Researcher: The surface this antibody Fv covers is mostly loops and helix, with charged side chains set among hydrophobic ones. It belongs to a ubiquitin Mut7-C domain-containing protein from Anaerolineae.

The target sequence is: MVEVRVFGALWEHLEPRLELDLERCDVSVADLIARLGIDPAEVGIVTVDGRQSNFDKFVPASCRVCIFPLMSGG

The starting Fv is: VH: QVQLVQSGAEVKKPGASVKVSCKASGYTFTDYSMHWVRQAPGQGLEWMGRIDPDDGDTKYAPRLQDRVTMTRDTSTSTVYMELSSLRSEDTAVYYCARWSAEYPAYWGQGTTVTVSS VL: DVVMTQSPLSLPVTLGQPASISCKSSQSFIEDNIPILLNWFQQRPGQSPRRLIYWVSTLDSGVPDRFSGSGSGTDFTLKISRVEAEDVGVYYCMQRYHVPPTFGQGTRLEIK

Computed backbone of the complex, before any changes:
């Protein structure tokens, strides 16, 4: 099972936790972001099992994906 | 500019192995997965597998997983595909490709492998 | 394996006219919470394939907007609004949600 957690005020109306069965699939972090309806330009970092990941990485069949918004510094 | 340059054509006998290389340039090699796809003469495309060059993680087509091995060398930005126990039906053009959602797709020029007795 | 079936297999088209290619899958791709991972590729004579469309309808970088994709469930369509001479080649759909990714058998587009 893949657990997806979405953080931040920008995405309050999205499901904050999602569980997916990806055992026979090969999906990327970018695919998950698109599924959630999140604009990738708004994403700050993504972690997979606590380690920072880029968008092209394929999601392991059992992991936790956390999506954090871009922090405004400006 | 992104380039994927493959090794040259090969002629093999049944039962042999072939190892095709794909050298990447123009981007950060470890940031993108590399896929291998083959095309038999006059036929369509068949996905063989992919490798993540960052950690060497692979996923293979179940039909081929007993015969295919994909590896990479990060110091030369090169991926390799080795297919063993060759049969005449393995005669094909073999392509490496960098592709994922939202990122531009790039393909190598293809490597012709001919298996004949 | 998921079988992708294209029609027609041969498509002669007059320059400037529309073209439409159908792709049907043996399984539905409606899995909760995942986008439909359906791609279209073009292979011009003597060249490597080129991706045109990913996620059913999103054009890849540098692809002319006369190309469009649509569909859901098991039925997907690639359209060319006005065929140009450079569009000659073989077109493949591909699903990449289920392992292994699988391609349709191809549709050969020719100018008549």
């Amino acid at each position: 099972m893949v657990e997806v957690r979405v953080f931040g005020a920008l995405w309050e109306h999205l499901e904050p936790r999602l569980e997916l069965d990806l055992e026979r699939c090969d999906v990327s972090v970018a695919d998950l972001i698109a599924r959630l309806g999140i604009d990738p330009a708004e994403v700050g970092i993504v972690t997979v099992d606590g380690r920072q990941s880029n968008f092209d990485k394929f999601v392991p069949a059992s992991c936790r994906v956390c999506i954090f918004p871009l922090m405004s510094g400006g | 500019q992104v380039q994927l340059v493959q090794s040259g054509a090969e002629v093999k006998k049944p039962g042999a192995s072939v190892k095709v290389s794909c050298k990447a340039s123009g981007y950060t090699f470890t940031d993108y997965s590399m896929h291998w796809v083959r095309q038999a003469p006059g036929q369509g495309l068949e996905w063989m597998g992919r490798i993540d060059p960052d950690d060497g993680d692979t996923k293979y087509a179940p039909r081929l997983q007993d015969r295919v091995t994909m590896t990479r060398d990060t110091s030369t930005s090169t991926v390799y595909m080795e297919l063993s126990s060759l049969r005449s039906e393995d005669t094909a053009v073999y392509y490496c490709a960098r592709w994922s959602a939202e990122y531009p797709a790039y393909w190598g020029q293809g490597t012709t492998v001919t298996v004949s007795s | 394996d998921v079988v992708m079936t294209q029609s027609p297999l041969s498509l002669p088209v007059t320059l400037g006219q529309p073209a439409s290619i159908s792709c049907k899958s043996s399984q539905s791709f409606i899995e909760d919470n995942i986008p439909i991972l359906l791609n279209w590729f073009q292979q011009r004579p003597g060249q490597s394939p080129r991706r045109l469309i990913y996620w059913v309808s999103t054009l890849d970088s540098g692809v002319p907007d006369r190309f469009s994709g649509s569909g859901s469930g098991t039925d997907f369509t690639l359209k060319i609004s006005r065929v140009e001479a450079e569009d000659v080649g073989v077109y493949y759909c591909m699903q990449r949600y289920h392992v292994p990714p699988t391609f349709g058998q191809g549709t050969r587009l020719e100018i008549k």

How should I read the outcomes?

Modeller: Each reflects how a structure prediction model sees the interface, so structures and outcomes alike are computed, not measured. Binder residues carry HC or LC for heavy or light chain, and unmarked residues are the target's. Numbering is sequential along each chain.

Researcher: What happens with tyrosine in place of HC Ser33 and asparagine in place of LC Asp32?

Modeller: HC Ser33 lies against Phe58 and makes a backbone hydrogen bond to Asp56, while LC Asp32 grazes Arg35. Predicted affinity decreases sharply, and the variant has no reliable placement. The tyrosine may crowd the interface, but either mutation could be responsible.

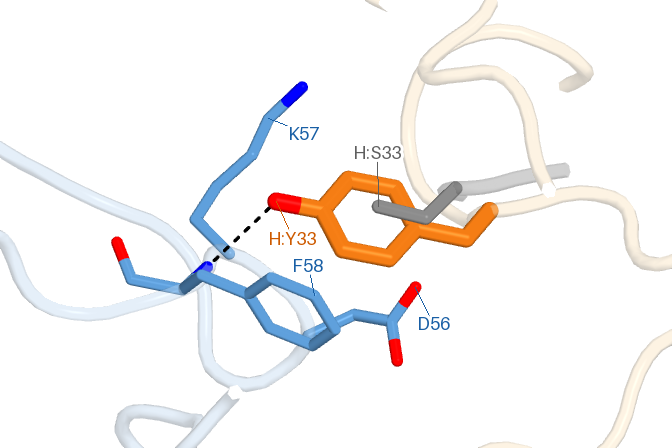
Tyrosine in place of HC Ser33 near Asp56, Lys57 and Phe58, with the old side chain gray, the new one orange and target residues blue. Each close-up shows one of several predicted models, with close polar atoms joined by dashes; the text goes by what most predictions agree on, which may be fewer bonds.

Researcher: And threonine in place of HC Ser33, with leucine in place of LC Tyr97?

Modeller: The serine meets Asp56 and Phe58, and the tyrosine rests on Cys25 and Val27. Predicted affinity is about level, so the starting design remains the baseline. HC Thr33 keeps the serine's contacts and adds a hydrogen bond to Asp56. LC Leu97 keeps Cys25, loses Val27 and bonds backbone to backbone with Asp26. Gains and losses may cancel.

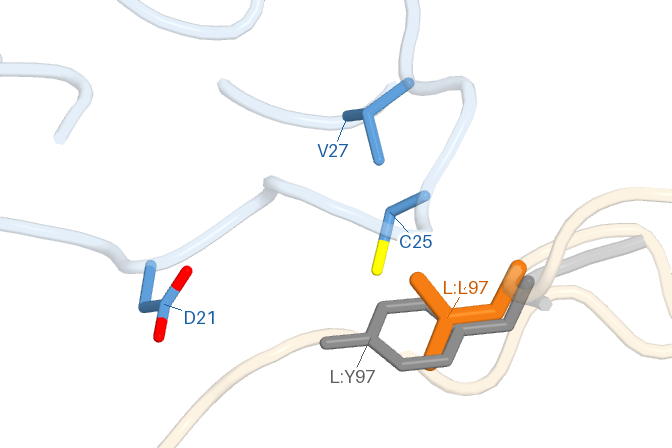
Leucine in place of LC Tyr97, with Asp21, Cys25 and Val27.

Researcher: What about proline in place of HC Arg50?

Modeller: That arginine forms a salt bridge with Asp26 and leans on Phe58. Predicted affinity decreases steeply, leaving no trustworthy pose. Proline lacks the charge and reach for those contacts, and might also distort the backbone.

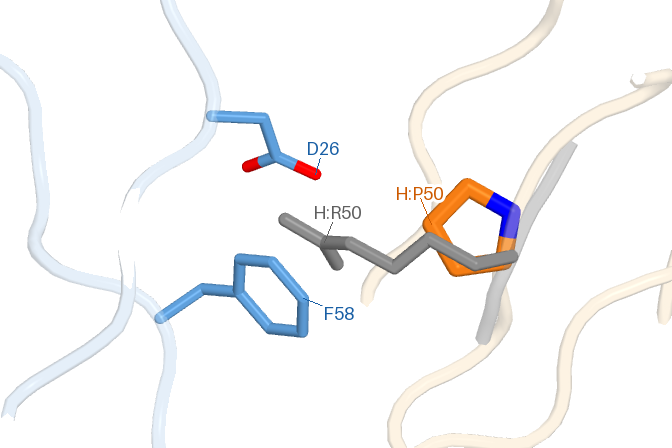
Proline in place of HC Arg50, overlaid on the baseline pose with Asp26 and Phe58.

Researcher: Tyrosine in place of HC Arg50, with aspartate in place of HC Glu102?

Modeller: The arginine holds Asp26 and Phe58, and the glutamate touches Pro40. There is a large decrease in predicted affinity, and the pose is uncertain. Losing the salt bridge is a plausible cause, though the aspartate's share is unknown.

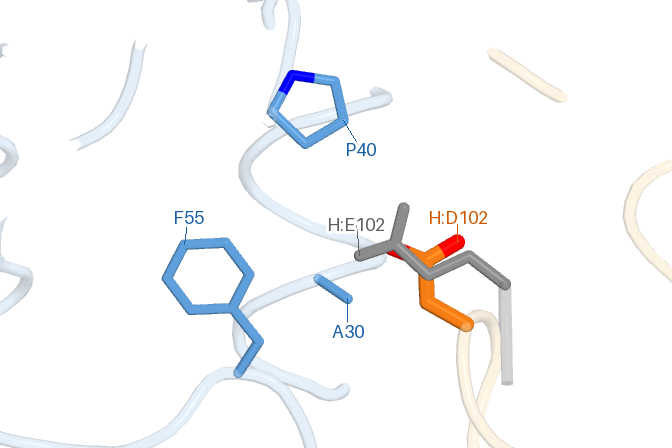
Aspartate in place of HC Glu102, with Ala30, Pro40 and Phe55.

Researcher: What does tyrosine in place of HC Ser33 do alone?

Modeller: It replaces the small residue beside Asp56 and Phe58, and predicted affinity decreases. No dependable pose emerges, probably because the ring needs too much room. The drop is larger when LC Asn32 accompanies it, suggesting that mutation adds a cost.

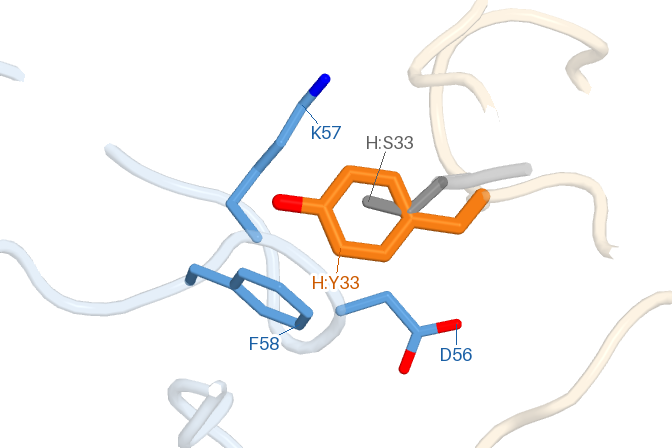
Tyrosine in place of HC Ser33, with Asp56, Lys57 and Phe58.

Researcher: How about lysine in place of LC Arg96?

Modeller: The arginine makes a salt bridge with the target's Asp31. Predicted affinity decreases greatly, and the complex cannot be placed with confidence. Lysine keeps the charge, so arginine's longer reach or its flat, hydrogen-bonding guanidinium group probably matters.

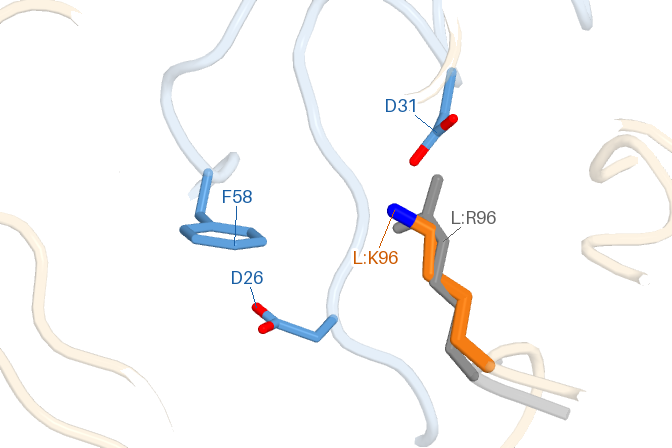
Lysine in place of LC Arg96, with Asp26, Asp31 and Phe58.

Researcher: Leucine in place of LC Ile34, with phenylalanine in place of LC Tyr97?

Modeller: The isoleucine contacts Leu22, and the tyrosine Cys25 and Val27. This pair decreases predicted affinity. LC Leu34 shifts to Arg35 and Leu36, while LC Phe97 only skims Arg24, Cys25 and Asp26. Packing along that target loop seems looser, through either mutation or both.

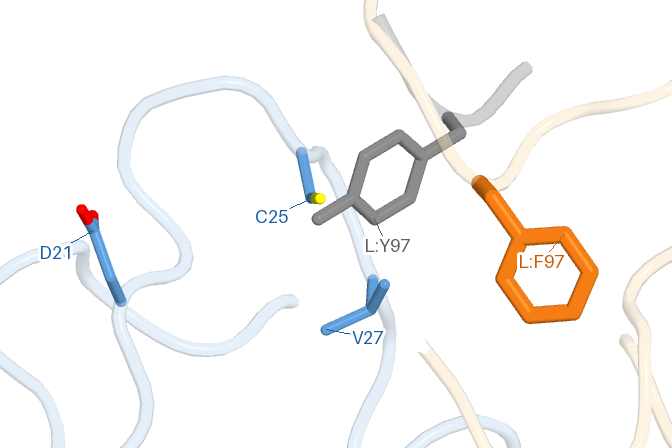
Phenylalanine in place of LC Tyr97, with Asp21, Cys25 and Val27.

Researcher: And phenylalanine in place of HC Tyr103, with tryptophan in place of LC Asn33?

Modeller: The tyrosine has no consistent target partner. The asparagine touches Leu20 and hydrogen-bonds to Arg35 through backbone and side chain. Predicted affinity decreases. HC Phe103 brushes Phe55, and LC Trp33 lies against Leu20, Leu22 and Arg35, keeping only the backbone bond. Elsewhere HC Lys59 gains a salt bridge to Asp26, but LC Tyr97 loses Val27 and LC Val99 loses Cys25. The added bulk may displace neighbouring contacts.

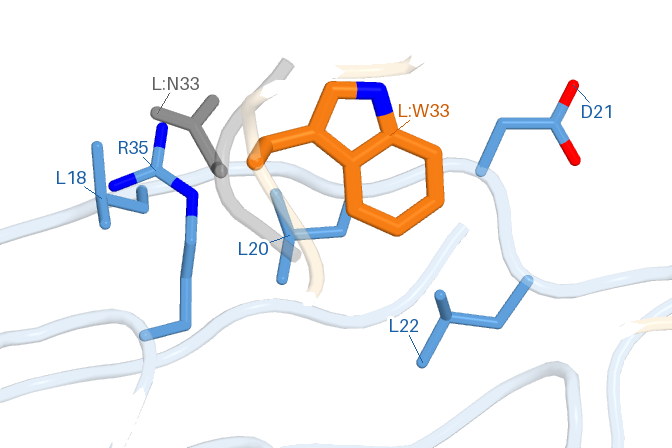
Tryptophan in place of LC Asn33, with Leu20, Leu22 and Arg35.

Researcher: What of leucine in place of both HC Tyr32 and LC Pro35?

Modeller: The tyrosine sits against Asp56, and the proline against Asp31 and Arg35. Predicted affinity is essentially unchanged, so neither mutation is kept. HC Leu32 still meets Asp56, and LC Leu35 meets Ala34 and Arg35, apparently exchanging one set of packing for a comparable one.

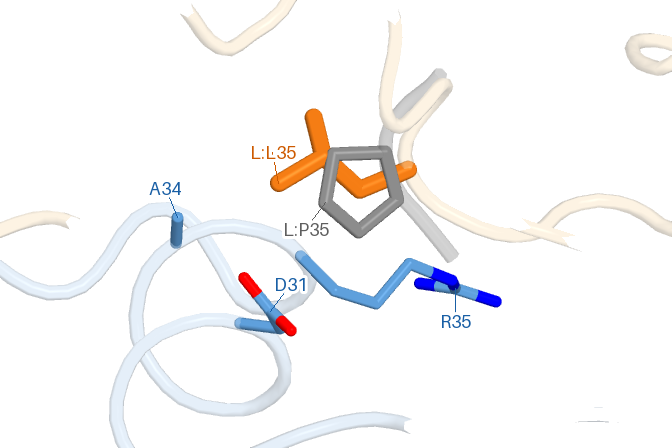
Leucine in place of LC Pro35, with Asp31, Ala34 and Arg35.

Researcher: Glutamate in place of HC Ser100?

Modeller: The serine hydrogen-bonds to Asp56. Predicted affinity decreases, with no settled pose. The likely trouble is that a hydrogen-bond donor gives way to a longer, negative side chain facing another carboxylate.

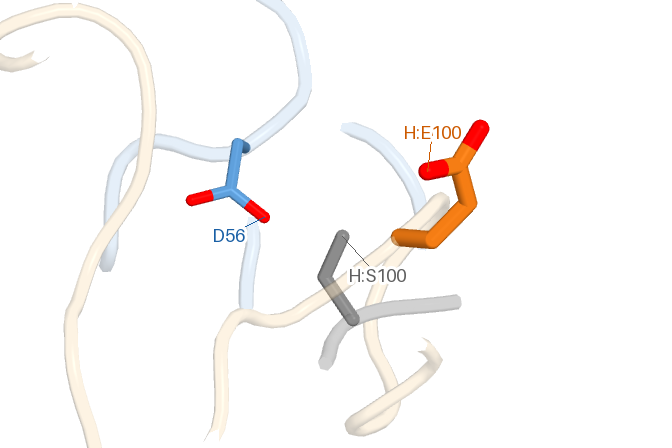
Glutamate in place of HC Ser100, overlaid on the baseline pose with Asp56.

Researcher: Methionine in place of HC Ser33, with threonine in place of HC Ser100?

Modeller: Both serines bond to Asp56, and HC Ser33 also touches Phe58. Here predicted affinity decreases, and the pose is too uncertain to read. Space around Asp56 may be tight, though the two effects cannot be separated.

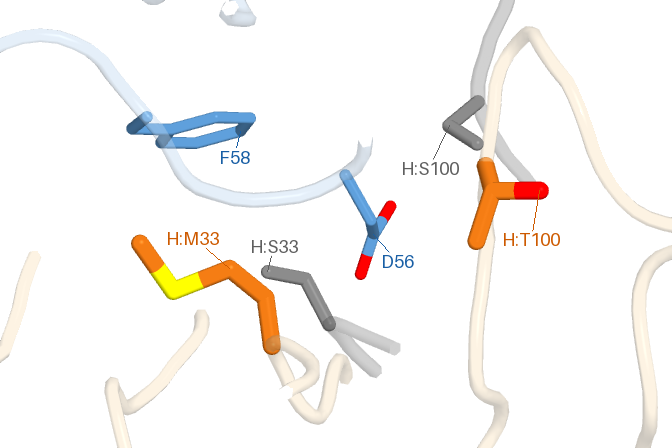
Methionine in place of HC Ser33 and threonine in place of HC Ser100, with Asp56 and Phe58.

Researcher: What about tyrosine in place of HC Glu102?

Modeller: The glutamate rests on Pro40. Predicted affinity increases, and this variant becomes the baseline. HC Tyr102 spans Ala30, Pro40 and Phe55, a nonpolar patch that probably suits a ring better than a carboxylate. HC His35 also gains contact with Phe58. The backbone bond to Asp56 passes from HC Ser33 to HC Ala101, and a salt bridge with Lys57 from HC Asp54 to HC Asp55.

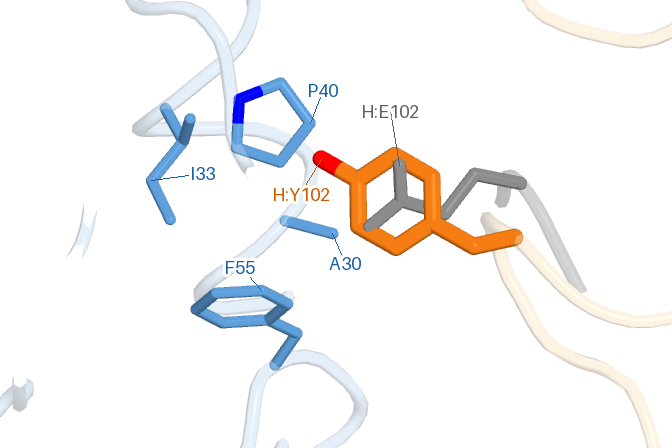
Tyrosine in place of HC Glu102, with Ala30, Ile33, Pro40 and Phe55.

Researcher: On that baseline, tryptophan in place of HC Arg50 and glutamate in place of HC Asp52?

Modeller: The arginine engages Asp26 and Phe58, and the aspartate pairs with Lys57. Predicted affinity decreases sharply, without a credible pose. Tryptophan cannot replace the salt bridge to Asp26, and the longer glutamate may also fit poorly.

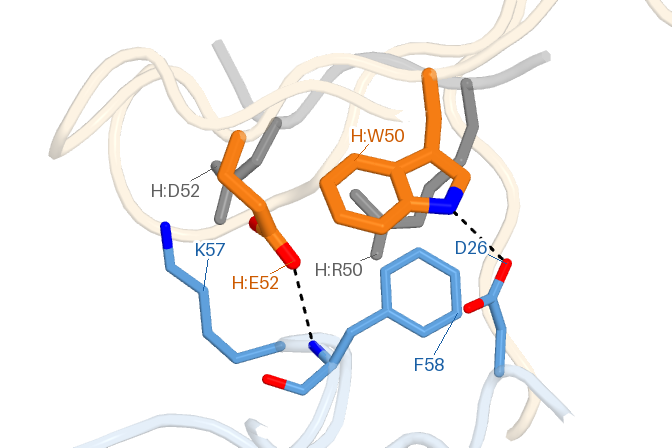
Tryptophan in place of HC Arg50 and glutamate in place of HC Asp52, with Asp26, Lys57 and Phe58.

Researcher: And asparagine in place of HC Arg50?

Modeller: The same contacts with Asp26 and Phe58 are involved. The decrease in predicted affinity is large, and the placement unresolved. A short polar group apparently cannot stand in for a long, positive one.

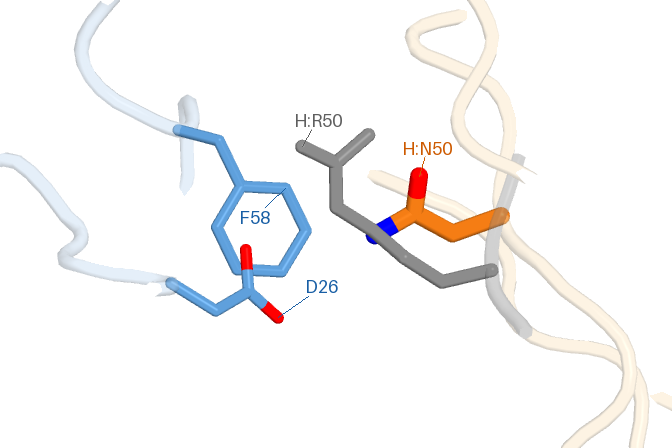
Asparagine in place of HC Arg50, with Asp26 and Phe58.

Researcher: Tryptophan in place of LC Pro35?

Modeller: The proline lies on the target helix at Asp31 and Arg35. Predicted affinity decreases. Tryptophan keeps those partners and adds Leu20, Leu22, Val27 and Leu32. HC Tyr103 gains Phe55, and Lys57 switches back from HC Asp55 to HC Asp54, but HC His35 loses Phe58 and HC Tyr102 loses Ala30. Perhaps the big ring shifts the heavy chain's seating, so broader local contact costs more than it gains.

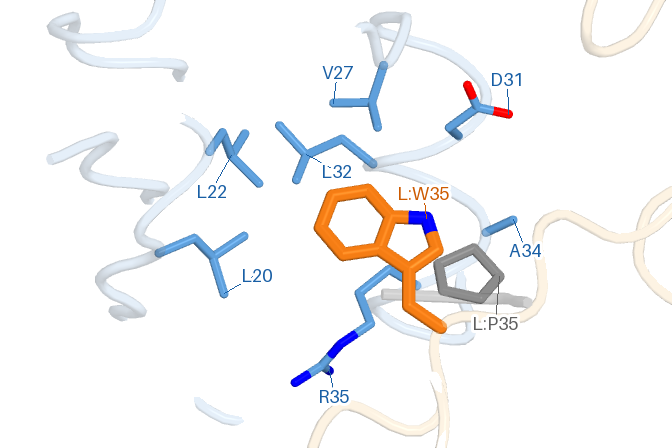
Tryptophan in place of LC Pro35, with Leu20, Leu22, Val27, Asp31, Leu32 and Arg35.

Researcher: How about lysine in place of HC Tyr32, with leucine in place of LC Tyr97?

Modeller: HC Tyr32 rests against Asp56. LC Tyr97 touches Cys25 and Val27 and, in this baseline, shares a backbone hydrogen bond with Asp26. Predicted affinity increases, and both mutations join the baseline. HC Lys32 forms a salt bridge with Asp56, while LC Leu97 keeps Cys25 and the backbone bond. The new charge pair is a likely explanation, but no variant isolates it.

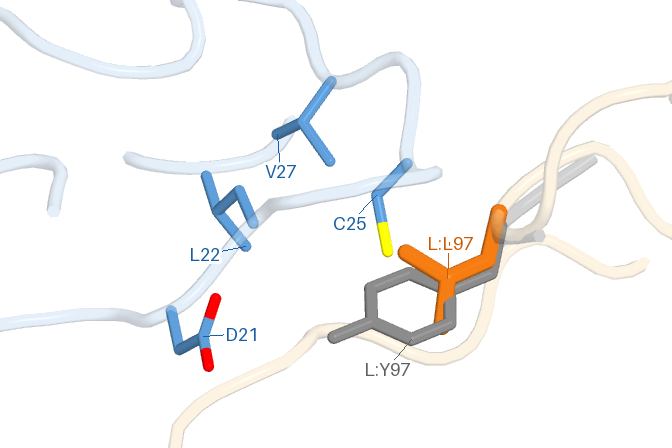
Leucine in place of LC Tyr97, with Asp21, Leu22, Cys25 and Val27.

Researcher: Serine in place of LC Arg96?

Modeller: The arginine still pairs with the target's Asp31. With serine, predicted affinity decreases. It only grazes Asp26, and HC Ala101 loses its bond to Asp56, although HC Asp54 regains Lys57. The missing arginine salt bridge probably accounts for the decrease. The contacts do not explain why lysine costs more on the earlier baseline.

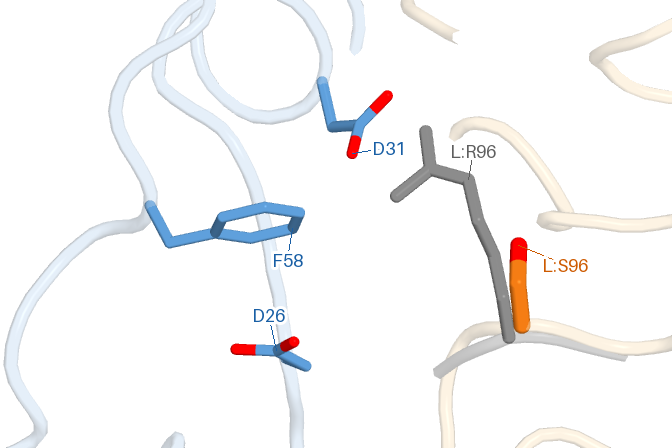
Serine in place of LC Arg96, with Asp26, Asp31 and Phe58.

Researcher: And lysine in place of LC Glu31?

Modeller: The glutamate makes no lasting contact with the target. Predicted affinity stays about the same, and the baseline stands. The lysine hydrogen-bonds to the Asp21 backbone and touches Leu22. Nearby, LC Asp32 gains Leu20, LC Ile34 gains Val27 and LC Pro35 gains Ala34. Why these additions bring no benefit is unclear.

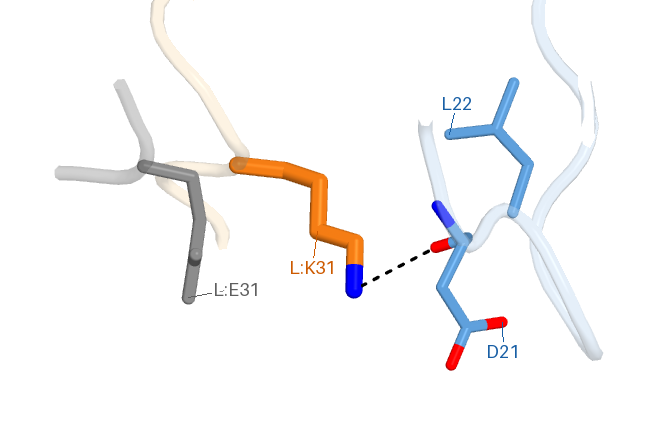
Lysine in place of LC Glu31, with Asp21 and Leu22.

Researcher: Which design comes out best overall?

Modeller: The one with lysine in place of HC Tyr32, tyrosine in place of HC Glu102 and leucine in place of LC Tyr97. Its predicted affinity increases greatly over the start, though confidence in the modelled interface is moderate.

Its sequence is: VH: QVQLVQSGAEVKKPGASVKVSCKASGYTFTDKSMHWVRQAPGQGLEWMGRIDPDDGDTKYAPRLQDRVTMTRDTSTSTVYMELSSLRSEDTAVYYCARWSAYYPAYWGQGTTVTVSS VL: DVVMTQSPLSLPVTLGQPASISCKSSQSFIEDNIPILLNWFQQRPGQSPRRLIYWVSTLDSGVPDRFSGSGSGTDFTLKISRVEAEDVGVYYCMQRLHVPPTFGQGTRLEIK

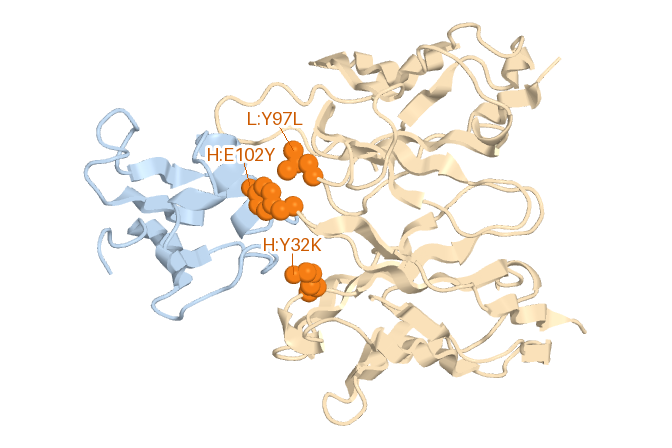
The whole final complex, with the target pale blue, the binder pale orange and side chains that differ from the start as orange spheres.

Researcher: So what does this target want from a binder?

Modeller: The predictions favor matched charges: HC Arg50 at Asp26 and Phe58, LC Arg96 at Asp31, and HC Asp52 and HC Asp55 at Lys57. They favor tyrosine at HC 102, against the nonpolar patch around Pro40 and Phe55. They also favor HC Lys32 facing Asp56 in combination with LC Leu97, which joins LC Val99 in backbone bonding to the loop from Arg24 to Asp26. Small hydroxyl side chains suit HC 33 and HC 100, beside Phe58 and Asp56.

They disfavor replacing either arginine, even with lysine at LC 96, as well as bulk at HC 33, a negative charge at HC 100 and tryptophan at LC 35. Extra contacts from the light chain's first binding loop are not enough by themselves to raise predicted affinity.